Substitutions in a minibinder against a bacterial YlxR domain-containing protein

The target was a YlxR domain-containing protein from bacteria.

Target sequence: MKHVPIRRCVSCRRTAPKHELLRFTRQRDPATGAWRVMLDPTQKLPGRGAYLCPRRECVQQAMKKRLLDKALRTAVPRELLEPLLMEGVEGQAFVSAKKQKHSNGG

Starting binder sequence: QWLFFRLGFRFTIAQFKLEKKEVVKKGSKKEKKRFLNELKKNKKEFRKQAEKIYKEEPGVTEEEYKKMLSKIDTEFNNLINEMEKEIKKQ

Predicted structure:
Amino acid sequence: MKHVPIRRCVSCRRTAPKHELLRFTRQRDPATGAWRVMLDPTQKLPGRGAYLCPRRECVQQAMKKRLLDKALRTAVPRELLEPLLMEGVEGQAFVSAKKQKHSNGG
Amino acid sequence: QWLFFRLGFRFTIAQFKLEKKEVVKKGSKKEKKRFLNELKKNKKEFRKQAEKIYKEEPGVTEEEYKKMLSKIDTEFNNLINEMEKEIKKQ
């Protein structure tokens, strides 16, 4: 079965298979009872998800316009998103992850 | 999967840095100890996940893997050491 759910980036509105997008969700922090925003790399955490291209422009637009805050209905401080820009900062797009074959290993 | 793992790591460290500020500012000794234990648990989980991806995913070099383990250790140890100092002050 090769049906892969399609999701839309909150920034550029492009659709893509969900495993090509960063998924953010929120979980209740058991220690404080407050919401904790998670970047969910396995995409298996329950709850409302918001999706974002792993691209500099999309991360920057989500920060500027608070797009993840709106989608998750909770605050997403910019300090959580800024490091993502640094990790991809080698001057390269995030999109070409280490596996240029995009999951061909499956 | 390696890129998304690295991004998840950076996001989580950023979140723990913010939470540390609040726990140091307002947390009881018990809450600080709980946070310290959460940091130690997450360090182990991130190391375990990095190893799993390295073994299962072609294209992750040994050099990349060892660099990632070093980053995980550095970031978590900085937070852990700071929390240990804070707990001893109380």

All structures and effects described here were predicted by computation, and none was measured.

Step 1. The binder was altered by F11Y, L18D and E38D, and its predicted grip on the target was greatly loosened. No reliable pose was obtained. In helix 1, Phe11 had rested among target Phe24, Val37, Met38, Leu39, Leu80 and Leu84, and Leu18 against target Pro77, Glu79 and Leu80. Glu38, in helix 2, had paired with target Arg36. A hydroxyl in a hydrophobic site and a carboxylate near target Glu79 were both plausible liabilities. The starting design remained the parent sequence, the best design so far.

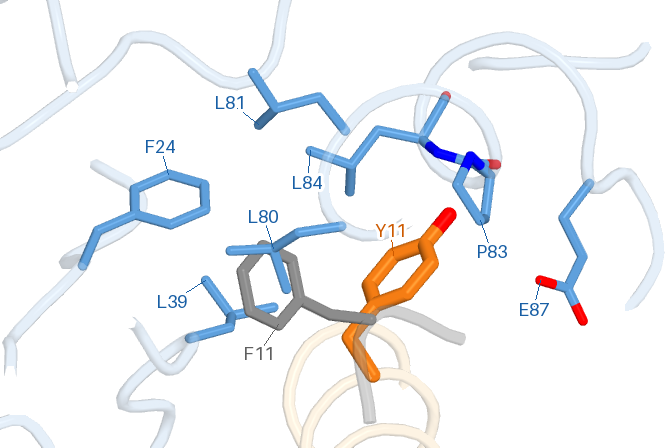
F11Y (old side chain gray, new orange) among target residues (blue) including Phe24, Leu39, Leu80 and Leu84. Only one of the repeated predictions is pictured each time, with dashes for its possible hydrogen bonds; the text follows the consensus of the predictions, so the two can differ.

Step 2. F11P, A14L and R34H were together expected to weaken binding severely, and were discarded. The complex again could not be modelled with confidence. Proline removed the aromatic ring at position 11 and may have distorted helix 1, while leucine may have been too bulky where Ala14 had met target Leu80. Arg34, in helix 2, had only grazed target Ala31.

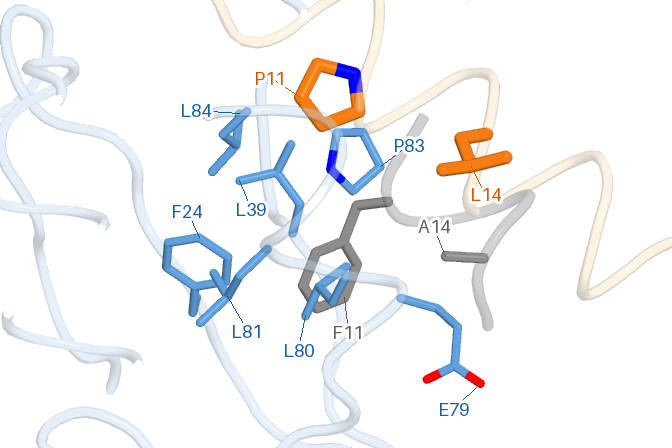
F11P and A14L, with target Phe24, Leu39, Leu80 and Leu84.

Step 3. When Q15S, E57D and K85E were introduced, the modelled complex was weaker, and the parent sequence was kept. Gln15 had lain against target Arg36 and Leu80 and formed a hydrogen bond to the backbone of Val37, in a target strand. The shorter serine lost that bond and scarcely reached these residues. This was the likeliest cause, since binder positions 57 and 85 had no persistent target contact before or after.

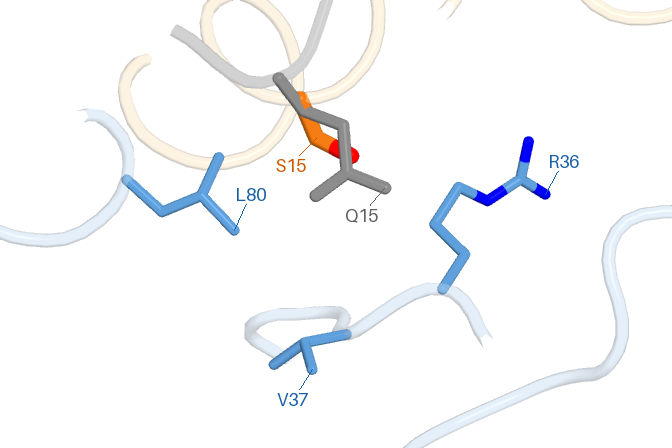
Q15S, with target Arg36, Val37 and Leu80.

Step 4. Following G8Y, the target was predicted to be bound far better than by the parent sequence. Gly8, in helix 1, had only brushed target Leu39, whereas tyrosine packed against both Leu39 and the loop residue Pro41. Binder Arg10 also gained contacts with target Pro83 and Met86. The ring probably covered nonpolar surface that glycine had left bare, and replacing a flexible glycine may also have steadied the helix. This design became the parent sequence.

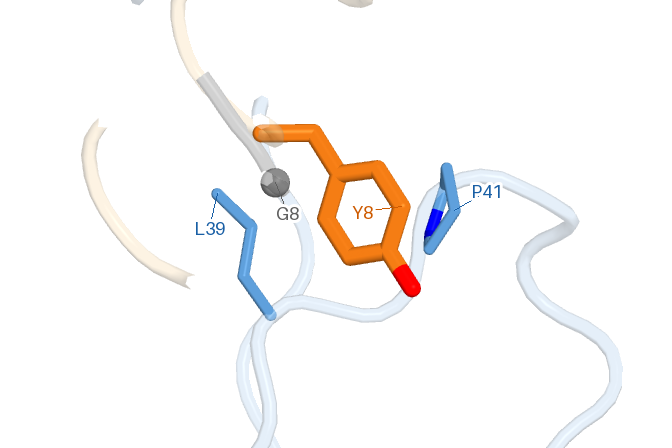
G8Y, with target Leu39 and Pro41.

Step 5. The binder was altered by Y8E, R10K and M83I, which sharply loosened its computed grip, and none was retained. Glu8 kept target Pro41 but lost Leu39. Lys10 preserved the salt bridge to target Glu87 and the contact with Pro83, but not the packing of arginine on Leu84 and Met86. Binder position 83, in helix 3, stayed off the interface. Binder Phe11 gained contact with target Leu84, which evidently did not offset the losses.

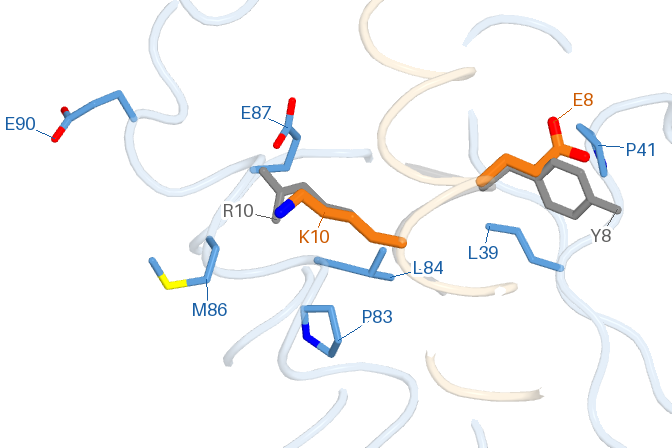
R10K and Y8E, with target Leu39, Pro41, Pro83, Leu84, Met86 and Glu87.

Step 6. L3R was expected to weaken binding greatly, and was not kept. Leu3, near the start of helix 1, had packed against target Pro54 and Glu87. Arginine gave up both contacts and made only a glancing approach to target Glu90. Despite the nearby acidic residues, it formed no salt bridge, suggesting that nonpolar packing mattered more here than complementary charge.

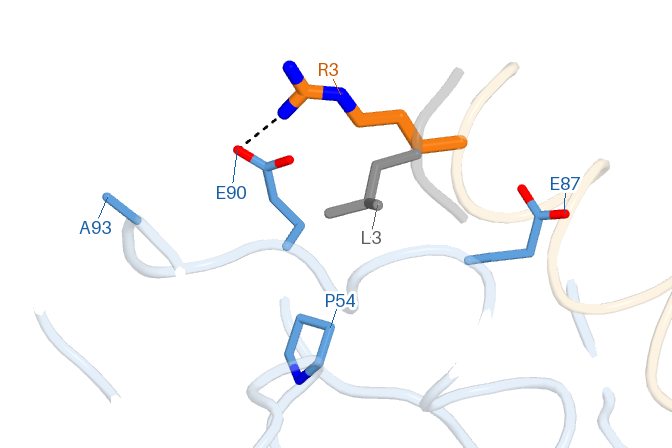
L3R, with target Pro54, Glu87 and Glu90.

Step 7. When F11T was introduced, the predicted complex was far weaker, and the parent sequence stood. The small, polar threonine yielded no dependable pose, presumably because it could not fill the site that Phe11 had occupied among target Phe24, Val37, Met38, Leu39 and Leu80. As a single substitution, it showed the importance of Phe11, which steps 1 and 2 had only suggested.

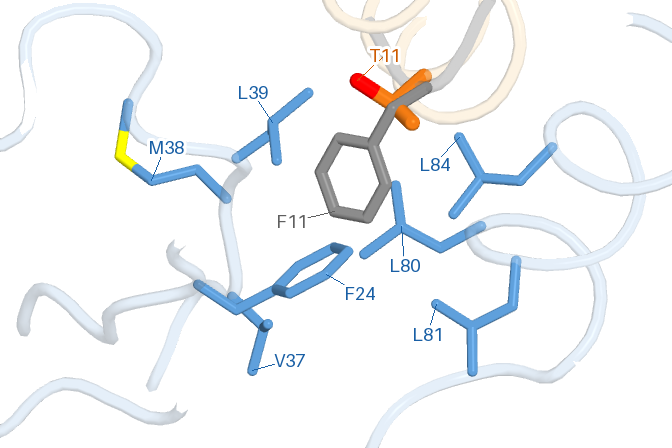
F11T, with target Phe24, Val37, Met38, Leu39 and Leu80.

Step 8. Following Y8E, the target was predicted to be bound far worse than by the parent sequence, so Tyr8 stayed. Glutamate again touched target Pro41 but not Leu39, and the hydrogen bond from binder Gln15 to the target Val37 backbone disappeared. A charged group appeared to be a poor cover for this nonpolar patch. Y8E was therefore enough to produce a large loss without its companions from step 5.

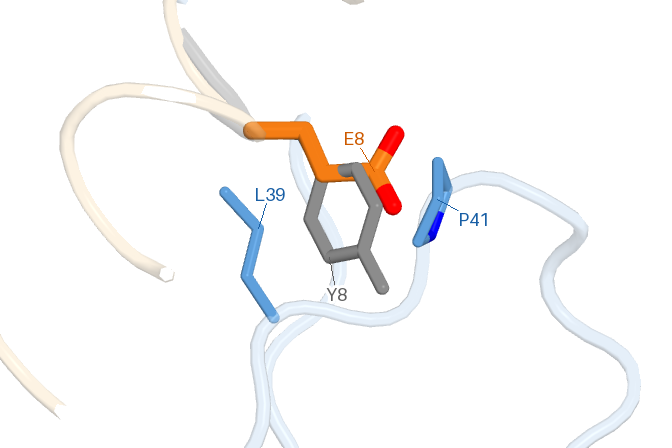
Y8E, with target Leu39 and Pro41.

Step 9. The binder was altered by R6Y, L7T and K71Q, and its modelled grip was much loosened. No trustworthy pose emerged, and all were dropped. Arg6 had formed a salt bridge with target Glu87, and Leu7 had packed among target Leu22, Pro54, Leu84, Glu87 and Phe94. Lys71, in helix 3, had made no lasting contact. Threonine, shorter and less favorable to helices than leucine, may have underfilled a largely hydrophobic site, but its effect was not isolated.

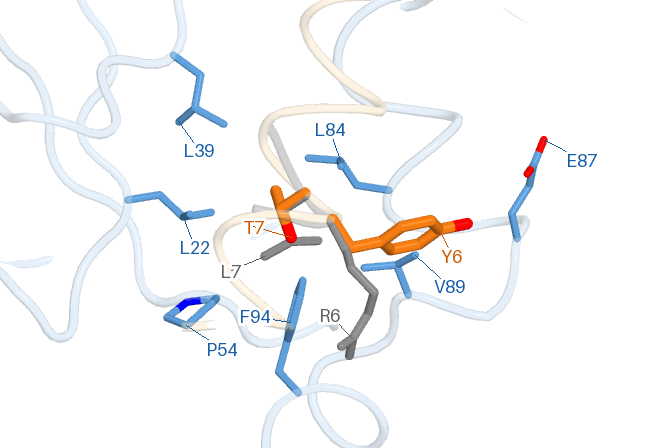
L7T and R6Y, with target Leu22, Pro54, Leu84, Glu87 and Phe94.

Step 10. R6I was expected to leave binding about as it was, and was not adopted. Isoleucine gave up the salt bridge to target Glu87 and only skimmed Glu90 and Ala93. Binder Leu7 and Arg10 also lost Glu87, including the Arg10 salt bridge. In exchange, Arg10 formed hydrogen bonds to the backbone of target Pro83 and Gly91, and binder Met68 packed on target Glu90. These new contacts may have compensated, suggesting that the Glu87 salt bridges were replaceable.

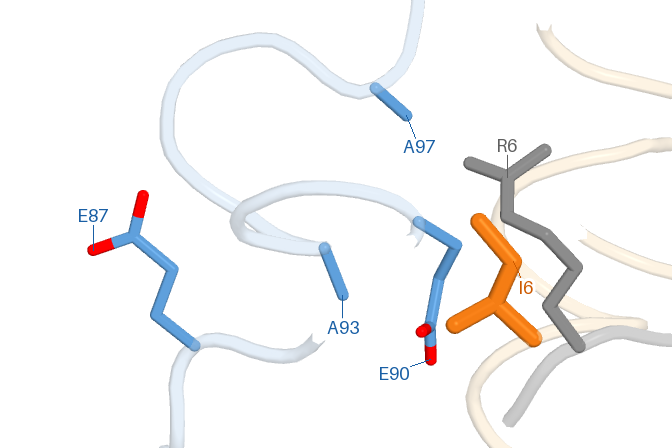
R6I, with target Glu87, Glu90 and Ala93.

Step 11. When Q15I, E19N and E38D were introduced, the computed complex was much weaker, and the parent sequence was unchanged. Ile15 still packed on target Leu80, but its side chain could not form a hydrogen bond to the Val37 backbone. Asn19 lost the faint contact of Glu19 with target Arg36, and binder position 38 made no stable contact in either form. Binder Arg10 also parted from target Met86. The missing hydrogen bond probably contributed, although the substitutions could not be separated.

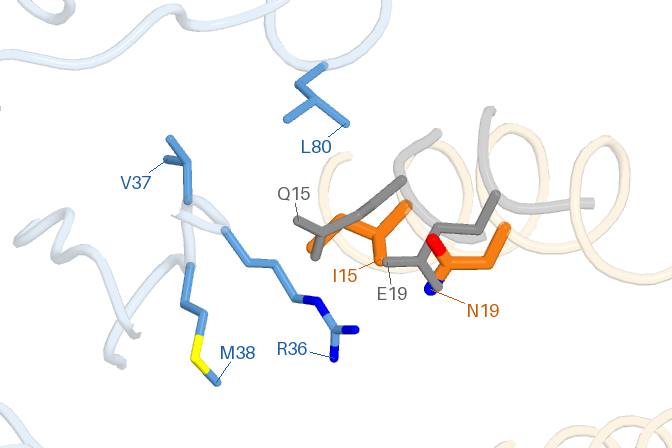
Q15I and E19N, with target Arg36, Val37, Met38 and Leu80.

Step 12. Following F4D, the target was predicted to be bound much worse than by the parent sequence, which was retained. Phe4 had packed against target Glu20, Leu21, Leu22 and Pro54, whereas aspartate held no consistent contact. The pose shifted, separating binder Tyr8 from target Leu39 and binder Arg10 from target Pro83 and Met86. The ring had apparently anchored this end of helix 1, and target Glu20 may also have repelled the new carboxylate.

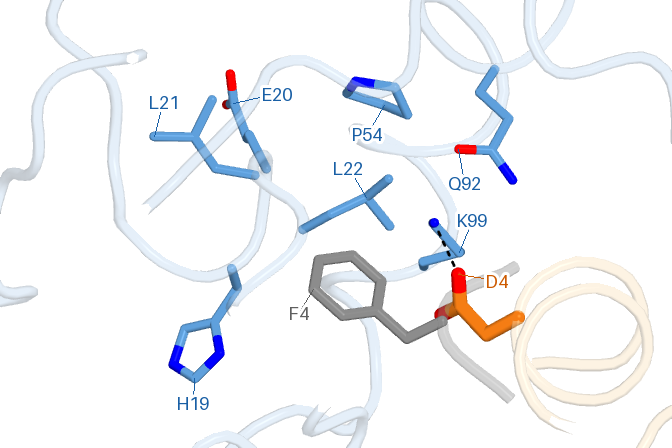
F4D, with target Glu20, Leu21, Leu22 and Pro54.

Step 13. The binder was altered by Q15L, which loosened its predicted grip and was set aside. Leucine kept target Leu80 and added Met38, but lost the hydrogen bond to the Val37 backbone. Serine, isoleucine and leucine had thus all lacked this bond in poorer designs. The long, polar side chain of glutamine seemed to be worth more than extra hydrophobic contact.

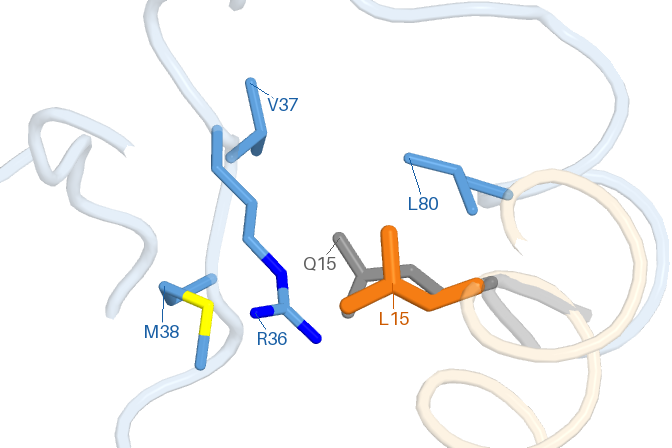
Q15L, with target Arg36, Val37, Met38 and Leu80.

Step 14. R10N was expected to weaken binding, and was not carried forward. Arg10 had stretched along a target helix, touching Pro83, Leu84 and Met86 and pairing with Glu87. Asparagine reached only Pro83, packing on it and forming a hydrogen bond to its backbone. That bond apparently did not make up for the lost length and charge.

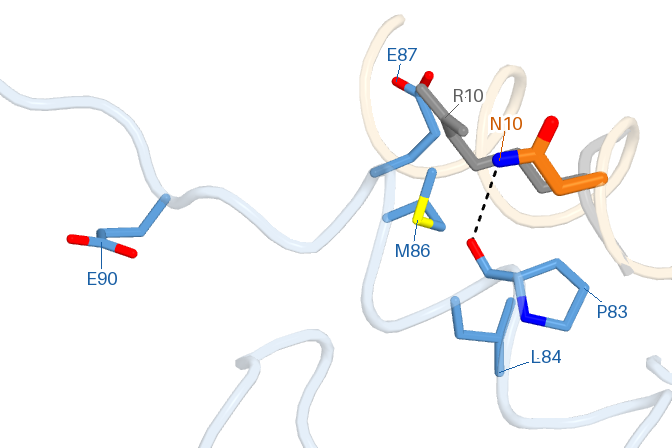
R10N, with target Pro83, Leu84, Met86 and Glu87.

Step 15. When R6D, Y8W and A14N were introduced, the modelled complex was far weaker, and all were rejected. No convincing pose was found, so the cause remained uncertain. Asp6 placed a negative charge where arginine had paired with target Glu87. Trp8 was bulkier than the tyrosine that had fitted on target Leu39 and Pro41, and Asn14 brought a polar group to the contact with target Leu80.

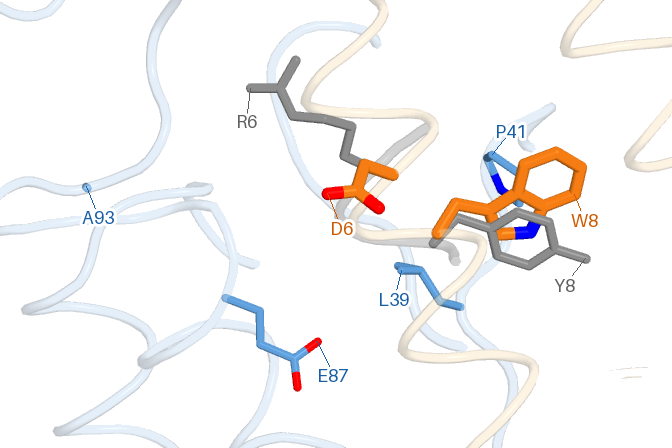
Y8W and R6D, with target Leu39, Pro41 and Glu87.

Step 16. Following Y8V, the target was predicted to be bound worse than by the parent sequence, and tyrosine was kept. Valine still touched target Leu39 and Pro41, so the contact partners alone did not explain the loss. Its small, branched side chain probably covered less surface and suited the helix less well. The penalty was milder than for glutamate, consistent with a nonpolar site.

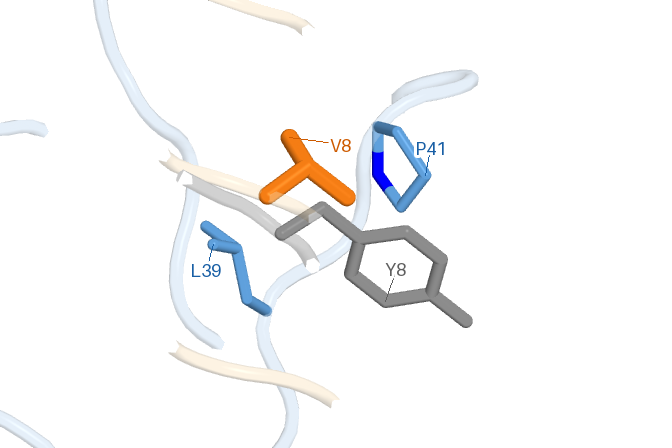
Y8V, with target Leu39 and Pro41.

Step 17. The binder was altered by F4H, L7M and E19D, and its predicted grip was tightened. His4 kept the packing of phenylalanine on target Glu20, Leu21, Leu22 and Pro54, and added a hydrogen bond to the Glu20 backbone. Met7 kept target Leu22, Pro54, Leu84 and Glu87 but lost Phe94. Asp19 formed a salt bridge with target Arg36, which Glu19 had hardly reached in the parent sequence. The added polar contacts may have explained the gain, but no substitution could be credited individually. All were carried forward.

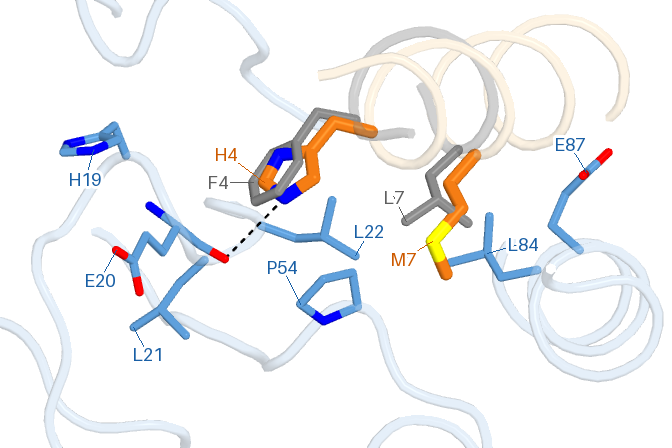
F4H and L7M, with target Glu20, Leu21, Leu22, Pro54, Leu84 and Glu87.

The best design combined G8Y with F4H, L7M and E19D. Its interface was modelled with confidence, and it was predicted to bind far better than the starting design.

Final binder sequence: QWLHFRMYFRFTIAQFKLDKKEVVKKGSKKEKKRFLNELKKNKKEFRKQAEKIYKEEPGVTEEEYKKMLSKIDTEFNNLINEMEKEIKKQ

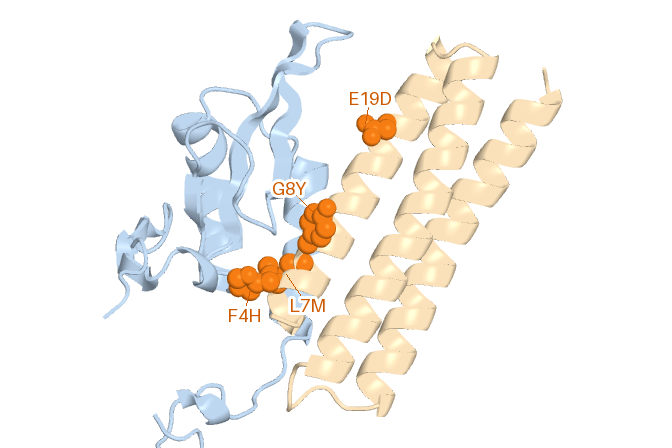
The final complex, with the target in pale blue, the binder in pale orange and side chains differing from the start as orange spheres.

Overall, the predictions favored an interface carried by binder helix 1, with large side chains on the nonpolar surfaces of the target. Phe11 filled the site around target Phe24, Leu39 and Leu80, and Tyr8 covered target Leu39 and Pro41. A ring at position 4, histidine or phenylalanine, and methionine or leucine at position 7 lay against target Leu22 and Pro54. Leu3 was preferred to arginine. Ala14 and Leu18 met target Leu80, although neither was varied alone.

Among polar residues, the predictions favored Gln15 for its hydrogen bond to the target Val37 backbone, and Arg10 for its reach along the target helix from Pro83 to Glu87. The final model also paired binder Asp19 with target Arg36 and binder Lys71 with target Glu90, while position 6 accepted arginine or isoleucine. The predictions disfavored charged side chains at binder positions 3, 4 and 8, smaller ones at 8, 10 and 11, and exchanging the hydrogen bond at 15 for hydrophobic packing.